The target is 8-oxo-dGTP diphosphatase from Thermodesulfobacteriota, possibly a single domain of it, and the binder is a nanobody (VHH). The site is a largely hydrophobic surface where strands meet the C-terminal helix and tail, with a glutamate alongside.

Target sequence: MKRFPVVAALITRGGKVFLARRPEGKLRGGLWEFPGGKLEEGEEPREALARELEEELGIKAKVGELLAEVEHDYPDVSIRLLCYACEILEGEPQPLEGQELGWFSPAEVDKLELAPADRLLWQRLRRAFPLQS

Starting nanobody: QVQLQESGGGLVQAGGSLRLSCTTSGLTNNSYIVSWFRQAPGEEREFVGAILLILETTDYADSVKGRFTISRDNAKNTFYLQMNSLKTEDTAVYYCAARRAFPLDERGRYPYWGQGTQVTVSS

Predicted structure:
Amino acid sequence: MKRFPVVAALITRGGKVFLARRPEGKLRGGLWEFPGGKLEEGEEPREALARELEEELGIKAKVGELLAEVEHDYPDVSIRLLCYACEILEGEPQPLEGQELGWFSPAEVDKLELAPADRLLWQRLRRAFPLQS
Amino acid sequence: QVQLQESGGGLVQAGGSLRLSCTTSGLTNNSYIVSWFRQAPGEEREFVGAILLILETTDYADSVKGRFTISRDNAKNTFYLQMNSLKTEDTAVYYCAARRAFPLDERGRYPYWGQGTQVTVSS
Repeated sequence: MKRFPVVAALITRGGKVFLARRPEGKLRGGLWEFPGGKLEEGEEPREALARELEEELGIKAKVGELLAEVEHDYPDVSIRLLCYACEILEGEPQPLEGQELGWFSPAEVDKLELAPADRLLWQRLRRAFPLQS
Repeated sequence: QVQLQESGGGLVQAGGSLRLSCTTSGLTNNSYIVSWFRQAPGEEREFVGAILLILETTDYADSVKGRFTISRDNAKNTFYLQMNSLKTEDTAVYYCAARRAFPLDERGRYPYWGQGTQVTVSS
């Protein structure tokens, strides 16, 4: 099964992580995700992420380095989730696609119902703890 | 190239406070861990605390937890170790160090170190 590349943003502010919850009634509705989406034809991953953040949230963002990559097989699709560090340059996130938005401490994210691939991603990012060893 | 320089060490009375600084260059993104270590004469270097920049999360050795706090001034490329309620056993040379946080396979190795600053806590 071939995996589609999907880009996602780690946006942080004051030690909190930005996440969005899919609207009820959508595929995987009610689950929290890092904002992002699929690449369009001919699009580079960082380009795609900047476009998705503008479309979904109405923000302009600086897309930085690739932090982590996870793979996940859903029954209907297999994805390769690429997480980039992102900084908001202009605007405040708005729920332009009907999503619920939130800023969460790492401890709060640990307790959220994340989409399966996003849970794997979060666990990967979290393994930077403990900071010594 | 990542470079680090500590400052702010000195002599302080037990129960007092001191703030150490770690001025950095070459940290071009937030994918780093910046840590403080200390070493007393005849002892092995020990972990004091660290900050993971991208998540702004901190971790501390049990011996300093609740007394020491790490913070960052991003505009000045400087990290601070605020040391409160100091004890004579906190006497040591304090080092700041940095490593990349990702990929995770490089855990535990710090390629970048400062020169150290002496902290002496008198009774």

All structures here are computed rather than measured, so every effect on binding is a prediction. Numbering is sequential along each chain and follows no antibody scheme.

At the start, CDR2 lies across target L10, W122, F129 and L131, while CDR3 covers target L67 and the helix around L125. Binder S31 and R100 make polar contacts with target E65. Each mutant is built on the template, meaning the best design so far, and compared with it.

A50I ranks far worse than the starting template. In CDR2, A50 rests its methyl group against target L131, whereas the isoleucine mutant cannot be placed reliably on the target. A branched side chain may crowd the target's tail, though there is no dependable structure to confirm it.

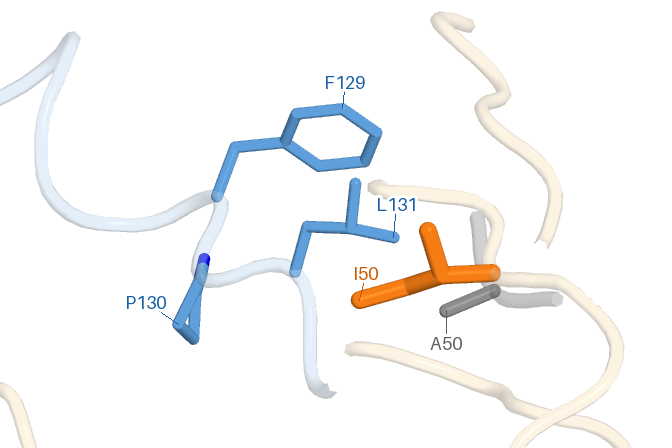
A50I near target F129, P130 and L131, with the old side chain gray, the new one orange and target residues blue. These views use one predicted model apiece and draw its polar contacts as dashes; some don't hold up in repeat predictions, and the text doesn't count them.

L55F is predicted to improve binding and becomes the template. The CDR2 leucine touches target L10 and W122; phenylalanine keeps these and also reaches T12, V17, P106 and F129, suggesting that the ring fills this mostly nonpolar hollow more completely. Binder D59 and R107 gain hydrogen bonds to the backbone of target L131 and R127, respectively. Meanwhile, binder E56 loses its bond to target G15, and binder T57 leaves target P106.

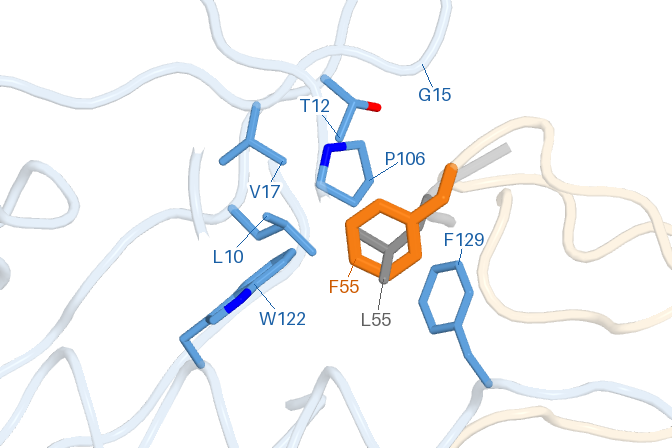
L55F among target L10, T12, V17, P106, W122 and F129.

L52V+R100P+R107S scores below the template. In CDR2, the shorter valine keeps target F129 but loses L131. In CDR3, proline removes the salt bridge to target E65, and serine drops the hydrogen bond to target R127. Binder I33 and A50 also lose target L131. Any of these losses could contribute.

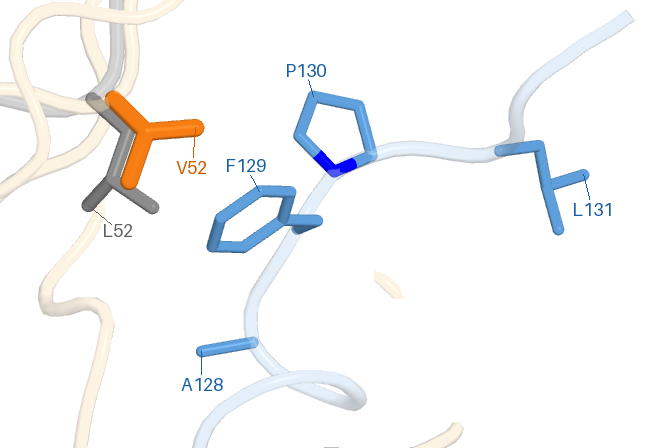
L52V beside target A128, F129, P130 and L131.

F102H+R107F is strongly disfavored by the calculation. In the template's CDR3, F102 covers target L67, L125 and A128, and R107 bonds to the backbone of target R127. The mutant yields no trustworthy complex. The more polar histidine may suit that greasy patch poorly, but this pair alone cannot assign blame.

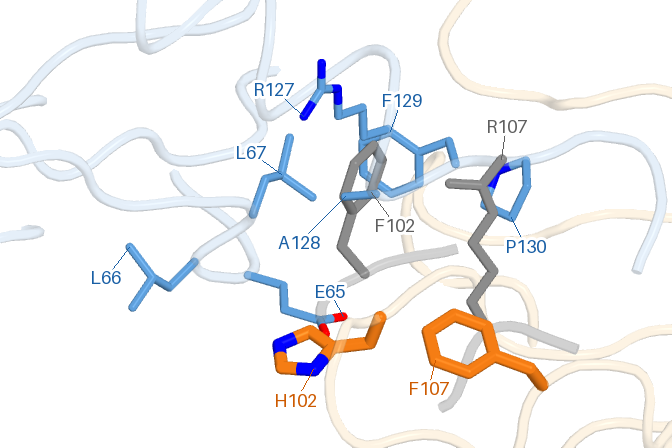
F102H+R107F with target L67, R127, A128 and their neighbors.

E56R ranks worse. Either side chain at this CDR2 position lies against target G14 and G15, so the local contacts don't explain the result. The charge reversal may act indirectly, since binder L104 loses target R124 and binder R107 loses its bond to target R127.

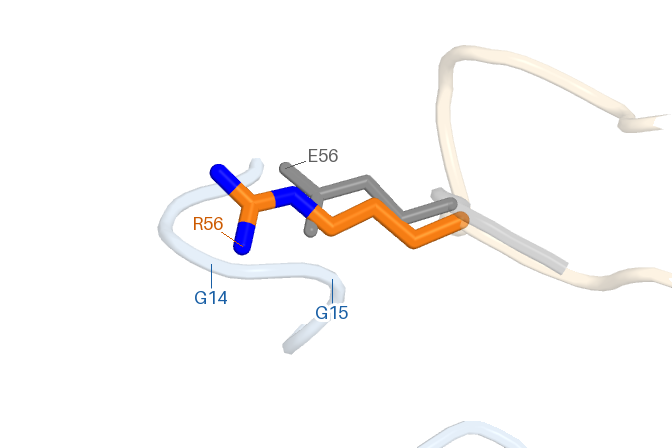
E56R next to target G14 and G15.

N29S+I51L+R107F is favored by the calculation, and all three mutations carry forward. In CDR1, serine keeps the hydrogen bond to target E65 without asparagine's additional packing. Binder position 51 only grazes target L131 either way. F107 gives up the bond to target R127 and finds no lasting partner, while binder L104 loses target R124. The contacts offer no clear reason for the gain.

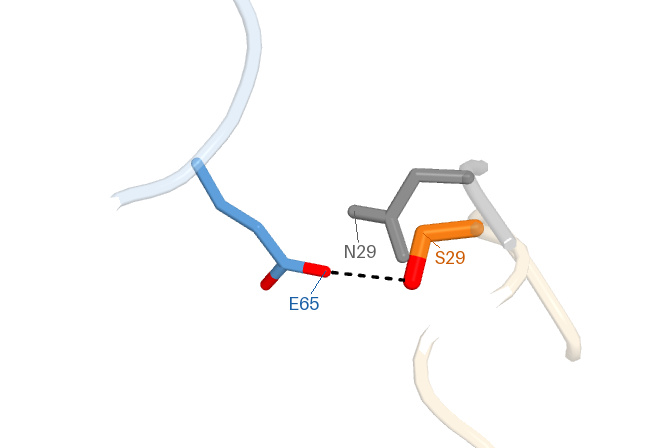
N29S beside target E65.

I54L+F55I+R100K is predicted to be severely damaging. In the template, binder I54 meets target L10 and bonds through its backbone to T12, binder F55 fills the hollow, and binder R100 pairs with target E65. No reliable binding mode emerges for the mutant. Each swap preserves hydrophobicity or charge, so shape and reach probably matter, though the individual effects are unresolved.

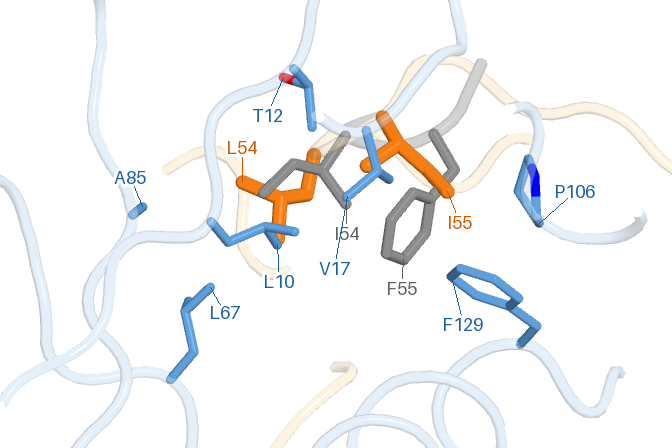
I54L+F55I amid target L10, T12, V17, P106 and F129.

S29N+L51I+F55L, which restores three starting residues, scores far below the template. L55 retains target L10 and W122 and picks up L125 and R126, but loses T12, V17, P106 and F129. Binder N29 now only brushes target E65, binder I51 stays peripheral, and the backbone bond from binder I54 to target T12 disappears. This fits the earlier benefit of F55, although the weaker CDR1 contact may share responsibility.

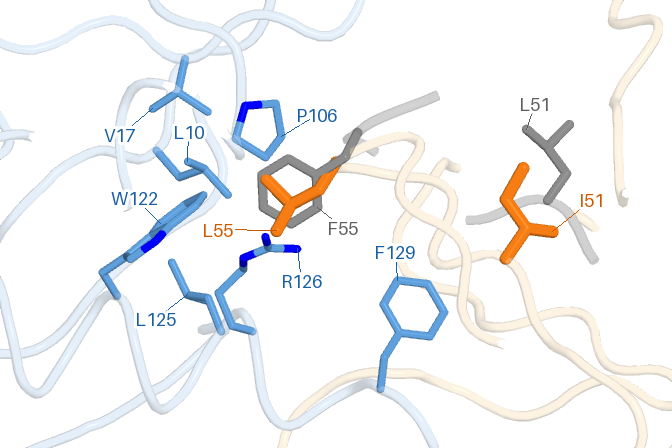
F55L+L51I with target L10, W122, L125, R126 and F129.

S31N+L51I is predicted to be advantageous and becomes the new template. Like serine, N31 in CDR1 hydrogen-bonds to target E65, but its longer side chain also nestles against E65 and L67. Binder position 51 still hardly meets target L131, and binder L104 gains target A128. The contacts point toward N31 as the cause, but the two mutations are not separated here.

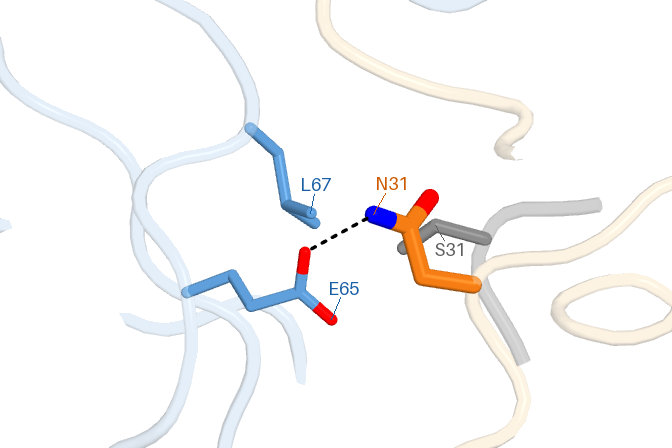
S31N alongside target E65 and L67.

F102M is predicted to impair binding. Methionine reaches the same target residues as phenylalanine, L67, L125 and A128, although nearby binder L104 loses target A128. Hydrophobicity alone seems insufficient: a flat, rigid ring may cover this patch and support CDR3 better than a flexible chain.

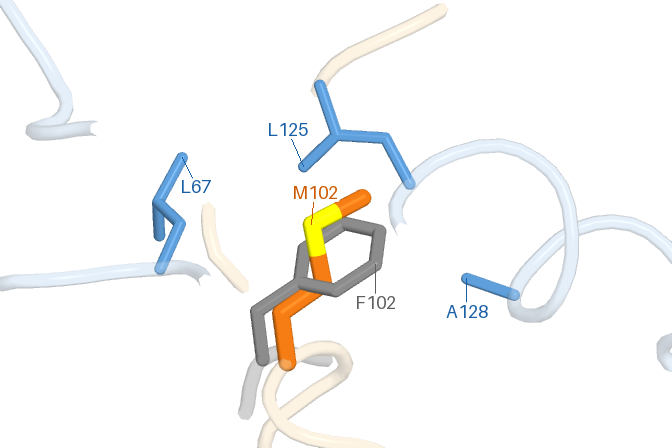
F102M against target L67, L125 and A128.

L52I scores below the template. Isoleucine keeps target F129 but trades L131 for P130, and binder framework residue F47 shifts from target Q132 and S133 to P130. Binder N31 also loses target L67, though binder E56 regains its bond to target G15. Branching closer to the backbone apparently changes how the target's tail sits.

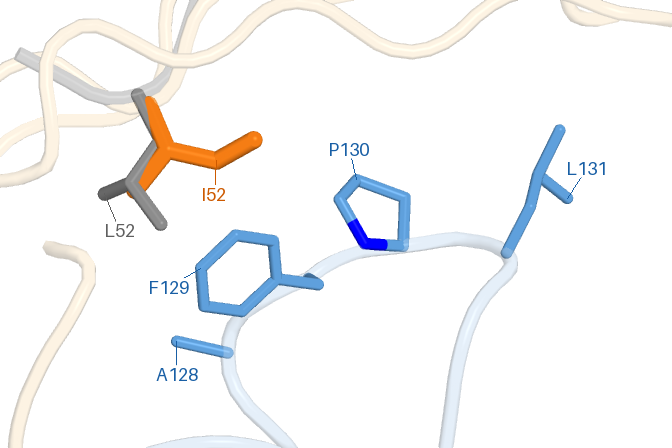
L52I near target F129, P130 and L131.

S29N+N31S ranks far worse. Binder position 29 goes from a hydrogen bond with target E65 to a glancing contact. Binder S31 keeps its hydrogen bond but lacks asparagine's packing against target E65 and L67. The loop's composition is unchanged, which suggests that the placement of each polar group is what counts.

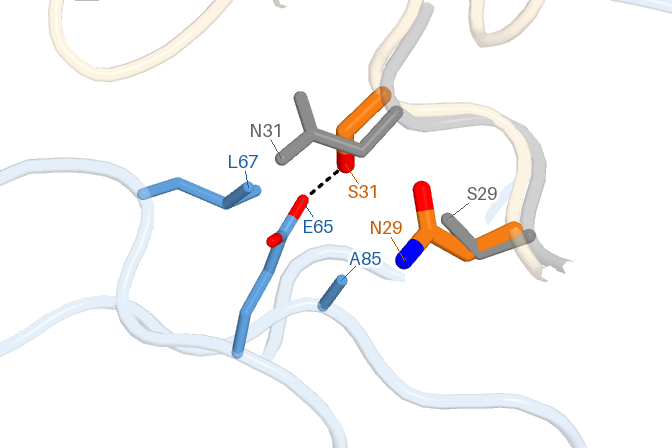
S29N+N31S with target E65, L67 and A85.

I54R+P103L is heavily disfavored by the calculation. Binder I54 normally leans on target L10, while P103 in CDR3 only skims target L66 and L67. The mutant has no dependable docked arrangement. A charge beside a nonpolar surface could be costly, as could losing a proline that restrains the loop.

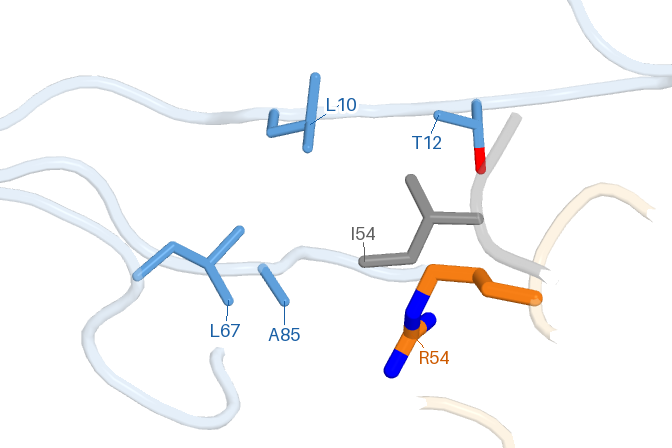
I54R near target L10, T12, L67 and A85.

A50R+R100K ranks worse. Lysine preserves the salt bridge to target E65. Arginine replaces alanine's contact with target L131 by hydrogen bonds to the backbone of A128 and F129. However, binder L52 trades target L131 for A128, and binder F47 loses target Q132 and S133. The new bonds may not repay the disturbed tail packing, and lysine may carry its own cost.

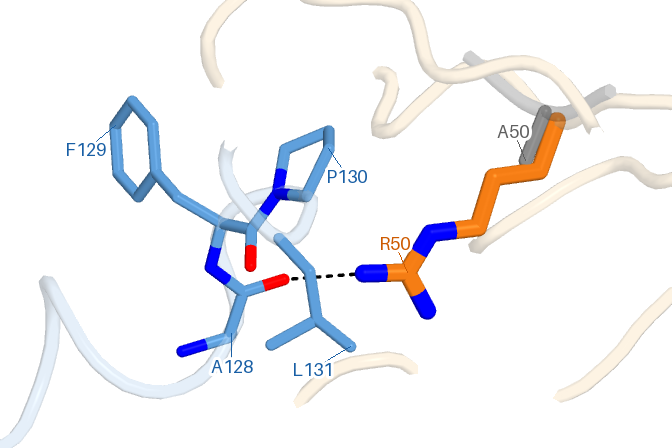
A50R beside target A128, F129, P130 and L131.

F102R is predicted to impair binding severely. The ring that covers target L67, L125 and A128 is gone, and the complex can no longer be modeled with confidence. Those nonpolar side chains offer nothing to compensate a buried charge, which is the likely problem.

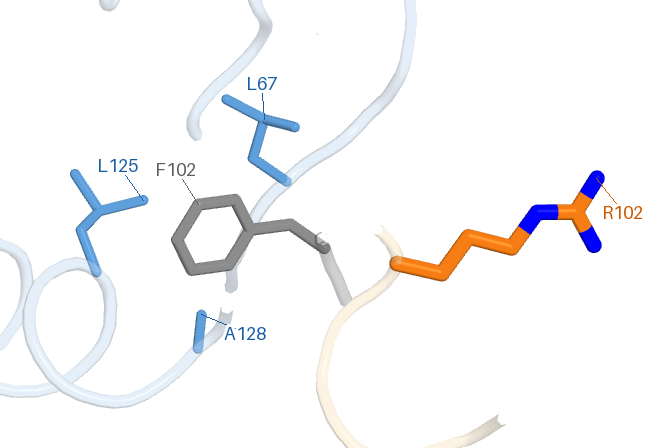
F102R at target L67, L125 and A128.

N31G scores far below the template. Glycine loses the hydrogen bond to target E65 and retains only faint contact with E65 and L67. This single mutation supports a real role for the side chain, although glycine may also loosen CDR1.

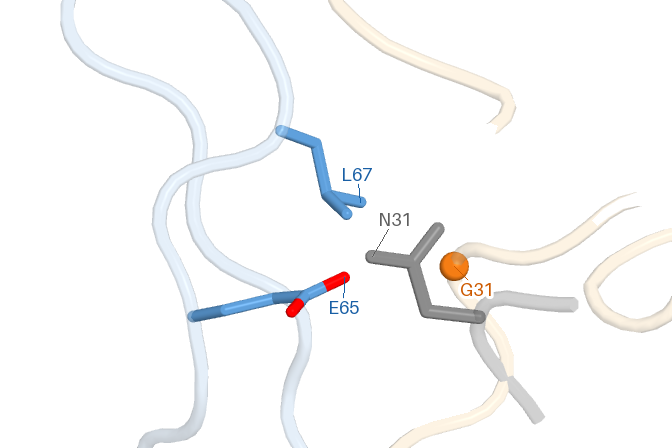
N31G next to target E65 and L67.

F55Q+D59V+F102V is predicted to be highly damaging. It removes the aromatic rings from both the hollow around target W122 and the patch around target L125, along with the carboxylate that bonds to the backbone of target L131. With no credible bound structure, the loss cannot be apportioned, but it agrees with the other replacements of either phenylalanine.

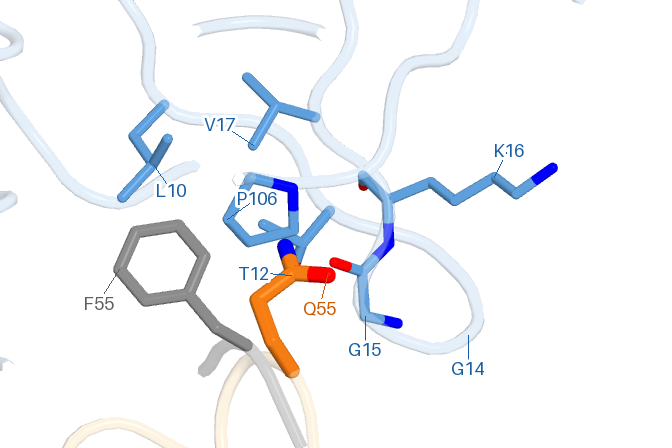
F55Q laid onto the earlier design's pose, near target L10, T12, V17 and P106.

E56Y+L104W is predicted to be tolerated, ranking about level with the template, which stays unchanged. Tyrosine gives up glutamate's packing on target G14 and G15, leaving just a light touch on G15. In CDR3, tryptophan keeps leucine's contacts with target R127 and A128 and adds a hydrogen bond to the R127 backbone. The effects may cancel, or both may be small.

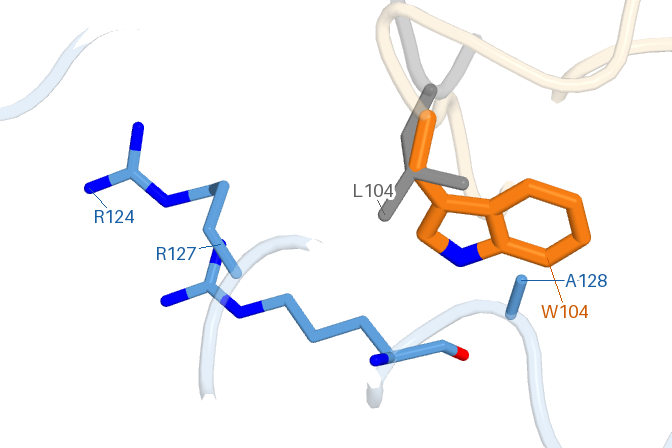
L104W alongside target R124, R127 and A128.

The best design overall is the starting nanobody with N29S+S31N+L55F+R107F. It ranks far better than the start, and its interface is predicted with confidence.

Final sequence: QVQLQESGGGLVQAGGSLRLSCTTSGLTSNNYIVSWFRQAPGEEREFVGAILLIFETTDYADSVKGRFTISRDNAKNTFYLQMNSLKTEDTAVYYCAARRAFPLDEFGRYPYWGQGTQVTVSS

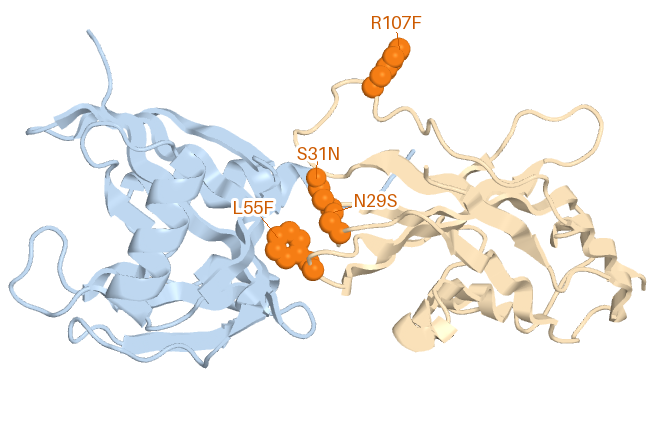
The whole final complex, with the target pale blue, the binder pale orange and side chains that differ from the start as orange spheres.

Against this target, the predictions favor aromatic anchors at binder positions 55 and 102. F55 occupies the hollow lined by target L10, V17, P106, W122 and F129, where leucine does less well. F102 covers target L67, L125 and A128, where methionine falls short and arginine fares far worse. Around target E65, the preferred binder residues are polar: serine at 29, asparagine at 31 and a salt-bridging arginine at 100.

Along the target's tail, the models favor a small A50 and a leucine at 52 in the binder, supported by I33, F47 and the hydrogen bond from D59. Binder I54 is worth retaining, though it is only ever changed in combination. The calculations argue against bulk at binder position 50, beta-branching at 52, arginine at 56, glycine at 31 and the loss of either aromatic anchor.